Researcher: A leucine in a loop of the target, a zinc-finger-containing domain protein, sits against both CDR1 and CDR3 of a nanobody.

The target sequence is: MKLTQYQQSVYSGLQCPYCKSETKVVSEKYIYGRSYKDRSMICCVNFPTCRSYVGTHEEDGSSLGRLANKTLRQFKNRAHEHFDKIWMEDYHTRSETYELLSEYLEIPVDYTHIGFFNEETCKKVIDWSIKTYKDLKN

The starting nanobody is: QVQLVESGGGLVQAEGSLRLSCLVSGDTLSFNVWGWYRQAPGKQREFVARIWNNGDTFYADSVRGRFTISKDNSKKTLYLQMGSLQPEDTAVYYCRLDFISDYWGQGTQVTVSS

Predicted structure:
């Protein structure tokens, strides 16, 4: 399945999903006021008026996903908190857990990455993960 | 529709230099990112360098300080200036528009002899 051009630009961190504007590569210091690692970040060109940003992969500088404002970053953190327990506690492998999530969300597994998800999808991940973990534990 | 045509490859002595070009034609989007990749015989294709629309760059560790990616928007051309070439840089070099999914050029051969 091919993504739309908008989806490609947003998932690749090239277009801000809030302003629809271009993005730019900056340092952690530009975002946080100090640097913890010597790595690049991607933020909206309207930063800090638009405070959306995302990290990058160290090996090739590509985006970890969609630029996120504070609210979305909080949802992504909660999604990881509940989702990651399923495979970190060995109920399933990491890839099996993503395949199950892919089936639930009806999103192809290649695009089932929490870094790509908006708030609505993150909420579904949280709810699914909590229920799934509870069911597996019993 | 996007087309990418690489050129500038060839045979060069170790410590030499080459400049690769990639002519970009067709409809691109406002938010483009370009990259150079390479594939050595018997190896997987690997990332070399990336340039964003605003001119920001990123390099693989193996080429940082030796290679320079650049672009000329008026000529719709992407460049890779390769310096201090070594035999391990021998590969087919490809340009790519990363934003427009998996479109690749045909590649240009670079051979570095000792």
């Amino acid at each position: 399945m091919k993504l739309t051009q908008y989806q490609q630009s947003v998932y690749s961190g090239l277009q801000c999903p809030y302003c629809k504007s271009e993005t730019k590569v900056v340092s952690e210091k530009y975002i946080y006021g100090r640097s913890y690692k010597d790595r690049s970040m991607i933020c909206c060109v309207n930063f800090p008026t638009c405070r959306s940003y995302v990290g990058t992969h160290e090996e090739d500088g590509s985006s970890l996903g969609r630029l996120a404002n504070k609210t979305l970053r909080q949802f992504k953190n909660r999604a990881h908190e509940h989702f990651d327990k399923i495979w970190m506690e060995d109920y399933h492998t990491r890839s099996e857990t993503y395949e199950l999530l892919s089936e639930y969300l009806e999103i192809p597994v290649d695009y089932t990455h929490i870094g790509f998800f908006n708030e609505e999808t993150c909420k579904k991940v949280i709810d699914w993960s909590i229920k799934t973990y509870k069911d597996l534990k019993n | 529709q996007v087309q990418l045509v690489e050129s500038g490859g060839g045979l060069v002595q170790a410590e030499g230099s080459l400049r690769l070009s990639c002519l970009v034609s067709g409809d691109t989007l406002s938010f483009n990112v370009w990259g150079w990749y390479r594939q050595a015989p018997g190896k997987q294709r690997e990332f070399v360098a990336r340039i964003w629309n605003n001119g920001d760059t990123f390099y693989a560790d193996s080429v940082r300080g030796r290679f320079t990616i650049s672009k000329d928007n008026s000529k719709k051309t992407l460049y890779l200036q390769m310096g201090s070439l070594q035999p391990e840089d021998t590969a087919v070099y490809y340009c790519r528009l990363d934003f427009i999914s998996d479109y690749w050029g045909q590649g240009t051969q670079v051979t570095v002899s000792s």

How do they meet?

Modeller: Every structure and binding effect here is computed, not measured. Numbering runs sequentially along each chain, without an antibody scheme. That leucine is target Leu14, touched by binder Val33 and Phe99. In CDR2, Trp52 and Asp56 meet target Val25, while Arg50 and Phe58 engage the loop around target Asp60.

Researcher: Does the candidate with L29P and F31L lose affinity for the target?

Modeller: No, it gains predicted affinity and becomes the incumbent, the design to build on and beat. In CDR1, Phe31 lies against target Gln15, Ser21 and Glu22; Leu31 trades the serine for target Leu14. Pro29 only grazes target Gln5, where Leu29 rests more fully. The leucine pairing may bury more hydrophobic surface, but neither swap is isolated.

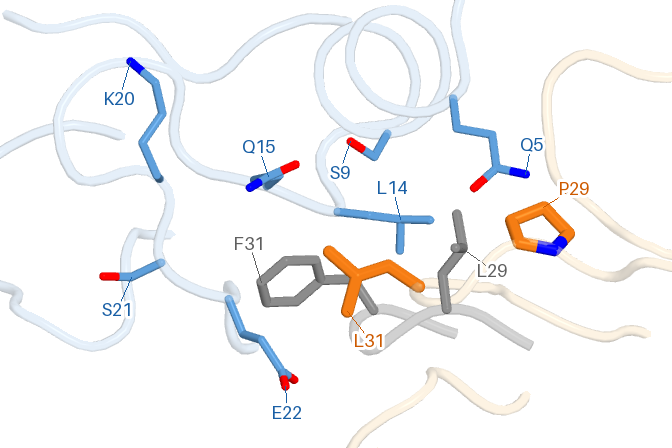
F31L and L29P near target Gln5, Leu14, Gln15 and Glu22, with old side chains gray, new ones orange and target residues blue. Throughout, dashed lines are the polar contacts of just the one model drawn; a bond that most other predictions lack is treated as absent in the text.

Researcher: Would P29Y with F99S make the binder better?

Modeller: Probably not; it looks far worse, with no reliable placement on the target. The incumbent's Phe99 covers target Ser12 and Leu14, which a small polar serine would struggle to do. A bulky tyrosine replacing Pro29 beside target Gln5 could also contribute.

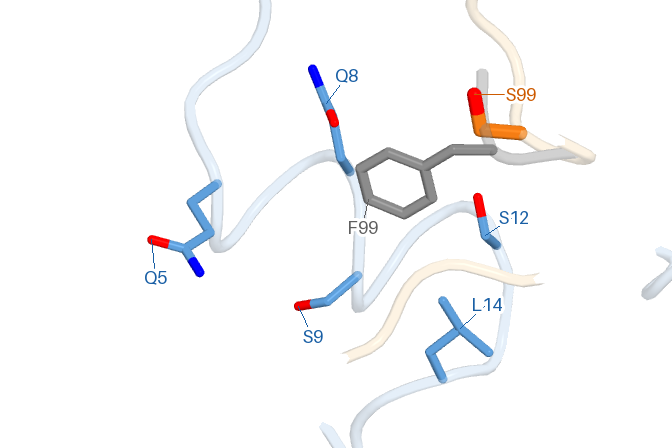
F99S near target Gln8, Ser12 and Leu14.

Researcher: Would S30N, N54E and F99L leave it binding any differently from the incumbent?

Modeller: Yes, far more weakly, by prediction. Asn54 skims target Thr23 and Lys24, whereas Glu54 brings a negative charge near target Glu22, suggesting repulsion. Binder Asp56 also loses its hydrogen bond to the target's Val25 backbone. Position 30 gives up a faint touch on target Gln5, and Leu99 only brushes the patch Phe99 covers, so the blame may be shared.

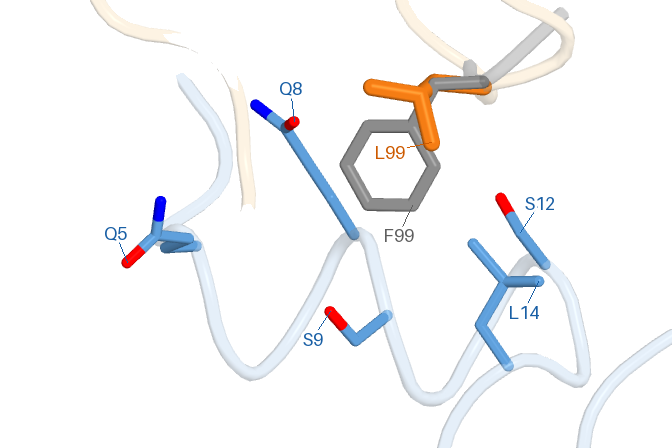
F99L beside target Gln8, Ser12 and Leu14.

Researcher: Rank S30I plus N54D against the incumbent: which binds more strongly?

Modeller: The incumbent, by a wide predicted margin. Ile30 lacks serine's light contact with target Gln5, Asp54 just reaches target Lys24 and Val25, and binder Asp56 again loses its hydrogen bond. A second acid so near Asp56 may unsettle CDR2, though both candidates also change position 30.

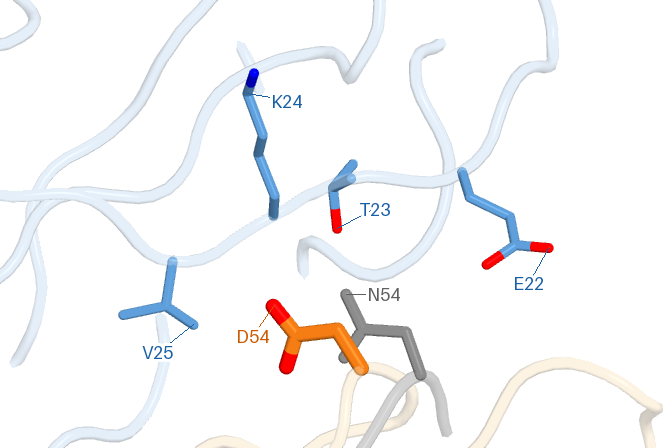
N54D near target Glu22, Thr23, Lys24 and Val25.

Researcher: Does the V33I and W52M candidate lose affinity?

Modeller: Yes, the predicted loss is large, and no dependable binding arrangement emerges. In the incumbent, Val33 meets target Leu14 and Trp52 spans target Val25 and Gly61. Flexible methionine may be a poor substitute for that broad ring, and the larger isoleucine may fit less well.

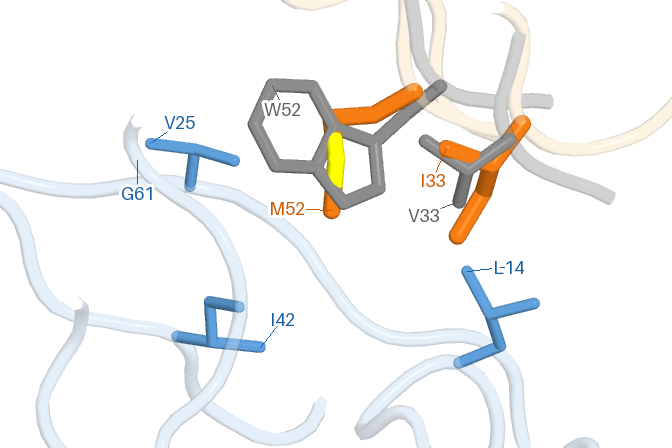
W52M and V33I, laid onto the earlier design's pose, near target Leu14, Val25 and Gly61.

Researcher: Would N53S, S101N and D102S improve the binder?

Modeller: Probably, yes, and all three carry forward. In CDR3, Ser101 has no lasting contact in the incumbent, while the longer Asn101 hydrogen-bonds to target Tyr111. Binder Ile100 gains target Leu3, though Phe99 lets go of target Ser12. Position 53 drops a faint contact with target Glu22, and 102 has no steady partner either way. The new bond is a plausible cause, but it is not isolated.

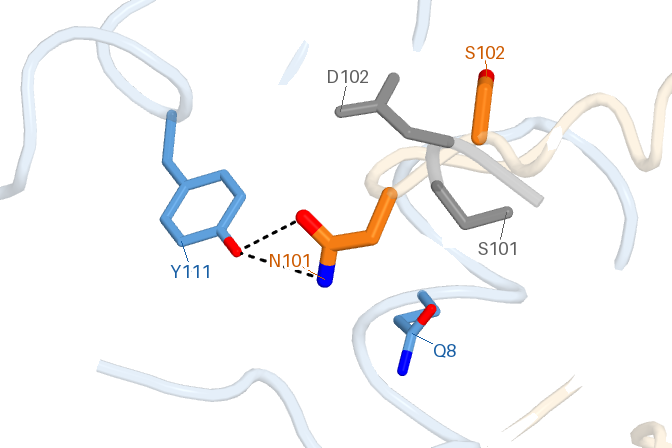
S101N and D102S near target Gln8 and Tyr111.

Researcher: Would P29S with D56V change how strongly it binds?

Modeller: Yes, modelled binding is much weaker, and the binder's position becomes uncertain. Asp56 both rests on target Val25 and hydrogen-bonds to its backbone, a bond valine's side chain cannot make. Pro29 hardly reaches target Gln5, but replacing it could loosen CDR1.

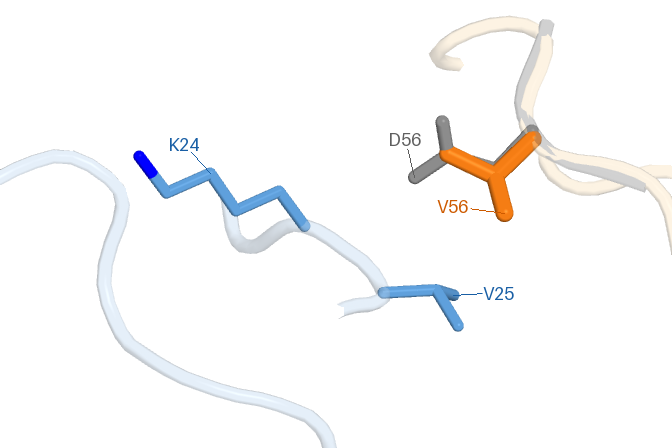
D56V, laid onto the earlier design's pose, near target Lys24 and Val25.

Researcher: Which ranks as stronger, F58L with F99K or the incumbent?

Modeller: The incumbent is predicted to be far stronger. The binder shifts: position 58 leaves target Asp60 and Gly61 for Asp38, and position 99 leaves target Gln8 and Leu14 for Val25 and the Thr23 backbone. Binder Arg50 loses its salt bridge and hydrogen bond to target Asp60, and Trp52 loses target Gly61. The new contacts apparently cannot repay those losses.

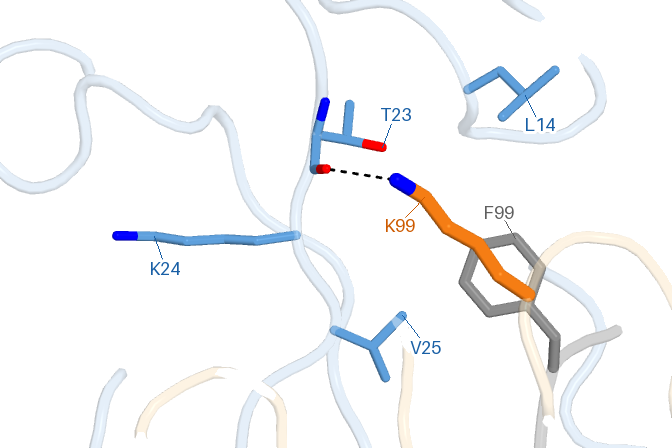
F99K, with the old binder laid onto the new pose, near target Leu14, Thr23 and Val25.

Researcher: Do W52Y and F58S cost affinity?

Modeller: Yes, a great deal in the prediction, which yields no trustworthy complex. The incumbent's Trp52 and Phe58 together cover target Val25, Asp60 and Gly61. Glycine leaves its backbone accessible to flat rings, so shrinking both side chains plausibly removes a close fit.

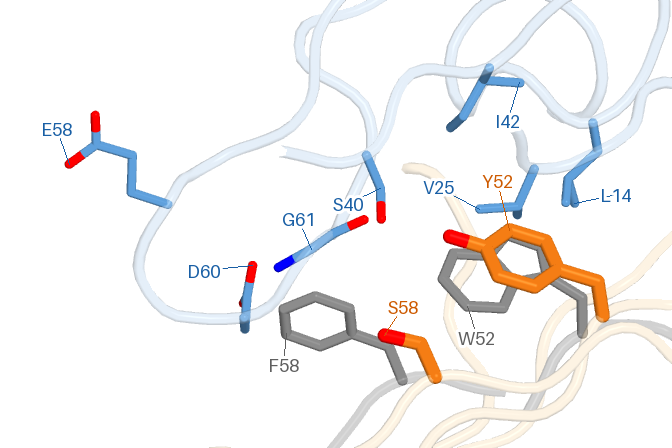
W52Y and F58S near target Val25, Asp60 and Gly61.

Researcher: Would P29M and I100M make a better binder?

Modeller: Probably not; it looks much worse and finds no convincing seat. Ile100 nestles among target Leu3, Tyr11, Tyr111 and Phe116, a hydrophobic cluster that may prefer a compact, branched side chain. Losing proline's rigidity near target Gln5 is another possible cause.

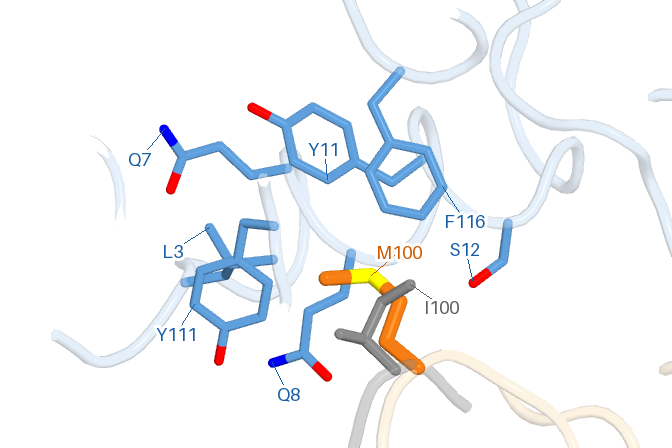
I100M, laid onto the earlier design's pose, near target Leu3, Tyr11, Tyr111 and Phe116.

Researcher: Would the L31N, W52Y and D56V candidate bind any differently?

Modeller: Yes, it is expected to bind far more weakly, in a shifted position. Asn31 trades packing on target Leu14 and Gln15 for a hydrogen bond to the Leu14 backbone. Tyr52 keeps target Val25, adds Ile42 and bonds to the Gly61 backbone. Val56 touches target Val25 without aspartate's bond, binder Asn54 moves its bond from target Thr23 to Val25, and Phe99 leaves target Gln8 and Leu14. The new hydrogen bonds seem not to offset what is lost.

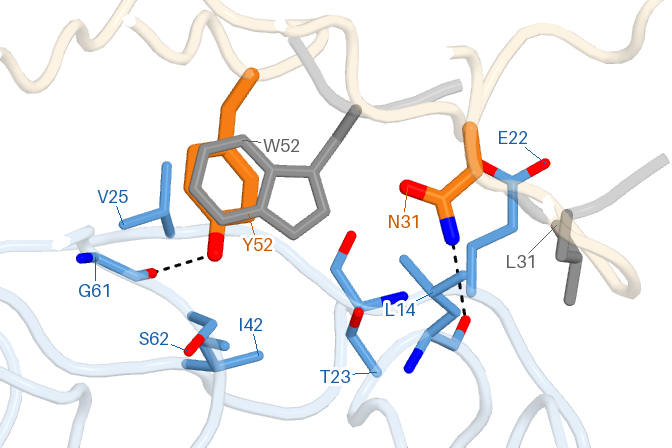
W52Y and L31N near target Leu14, Val25, Ile42 and Gly61.

Researcher: How do L31N, N32F and N101S together rank against the incumbent?

Modeller: The incumbent's computed binding is much stronger. Asn31 stays on target Leu14 and bonds to its backbone, but lacks leucine's reach to target Gln15 and Glu22. Phe32, like Asn32, merely brushes target Leu14. Ser101 forfeits the bond to target Tyr111, and binder Phe99 loses target Gln8. The losses at 31 and 101 could both matter.

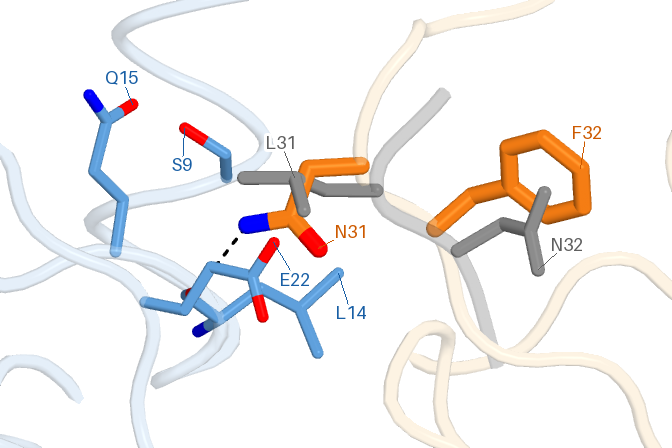
L31N and N32F near target Leu14, Gln15 and Glu22.

Researcher: Does the D98G and F99L candidate lose affinity?

Modeller: No, predicted affinity rises, and it becomes the incumbent. Phe99 lies on target Gln8 and Leu14, whereas Leu99 settles against target Ser12 and Ser62. Position 98 has no stable contact before or after. Binder Arg50 loses target Ser62, and Ile100 loses target Leu3, so contacts alone do not explain the gain. Glycine may let CDR3 adjust around the leucine, which also appears in an earlier losing candidate.

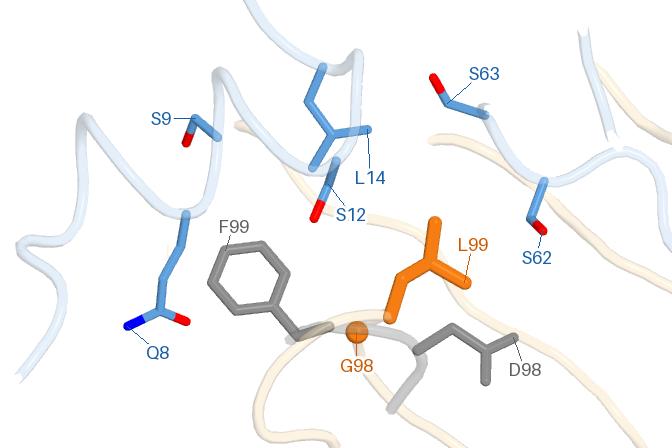
F99L and D98G near target Gln8, Ser12, Leu14 and Ser62.

Researcher: Would F58T and I100T make the binder better?

Modeller: Probably not; it looks far worse, with no credible bound arrangement. Threonine is smaller and more polar than either original, so it likely covers neither target Asp60 and Gly61, as Phe58 does, nor target Tyr11, Tyr111 and Phe116, as Ile100 does.

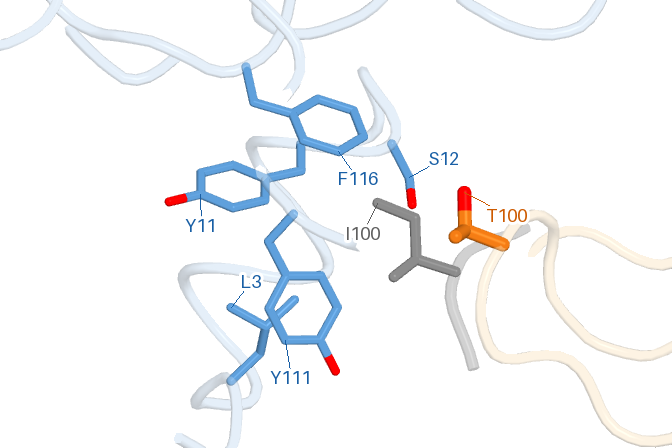
I100T, laid onto the earlier design's pose, near target Tyr11, Tyr111 and Phe116.

Researcher: Would P29L, V33I and N101M alter binding relative to the incumbent?

Modeller: Yes, predicted binding falls sharply. Pro29 now sits against target Gln5, while Leu29 only skims target Gln5 and Gln8. Ile33 keeps valine's contact with target Leu14. Met101 exchanges the hydrogen bond to target Tyr111 for packing against target Lys2, Leu3 and Gln8, and binder Leu99 loses target Ser12. The missing bond may matter, though the three effects cannot be separated.

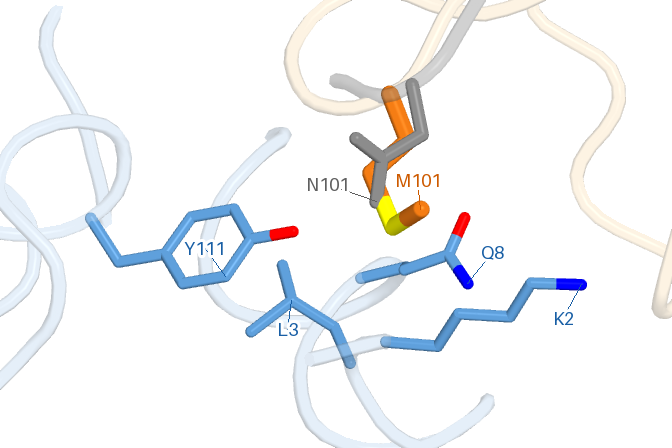
N101M near target Lys2, Leu3, Gln8 and Tyr111.

Researcher: Which design comes out best overall?

Modeller: The one carrying L29P, F31L, N53S, D98G, F99L, S101N and D102S. It is predicted to be far better than the start, with a confidently modelled interface.

Its sequence is: QVQLVESGGGLVQAEGSLRLSCLVSGDTPSLNVWGWYRQAPGKQREFVARIWSNGDTFYADSVRGRFTISKDNSKKTLYLQMGSLQPEDTAVYYCRLGLINSYWGQGTQVTVSS

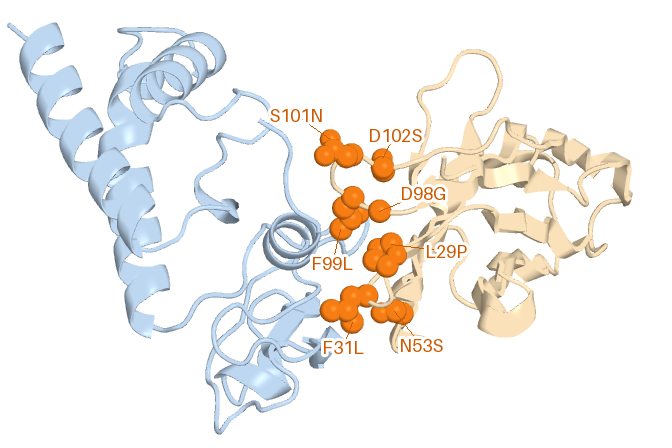
The final complex, with the target pale blue, the binder pale orange and side chains differing from the start as orange spheres.

Researcher: What does this target want from a binder?

Modeller: In CDR1, the predictions favor Pro29 against target Gln5, and the aliphatic Leu31 and Val33 around target Leu14. In CDR2, they favor aromatic Trp52 and Phe58 across target Val25, Asp60 and Gly61, with positive Arg50 pairing with that aspartate and framework Phe47 beside it. Binder Asn54 and Asp56 supply hydrogen bonds to the target backbone at Thr23 and Val25. In CDR3, they favor Gly98 together with Leu99, hydrophobic Ile100 among target Tyr11, Tyr111 and Phe116, and an amide at 101 to bond with target Tyr111.

They disfavor candidates with an acid at binder position 54, smaller side chains at 52 or 58, polar replacements at 31, 99 or 100, or lost hydrogen bonds at 56 or 101. Since every swap comes with others, these preferences are firmer for combinations than for any single residue.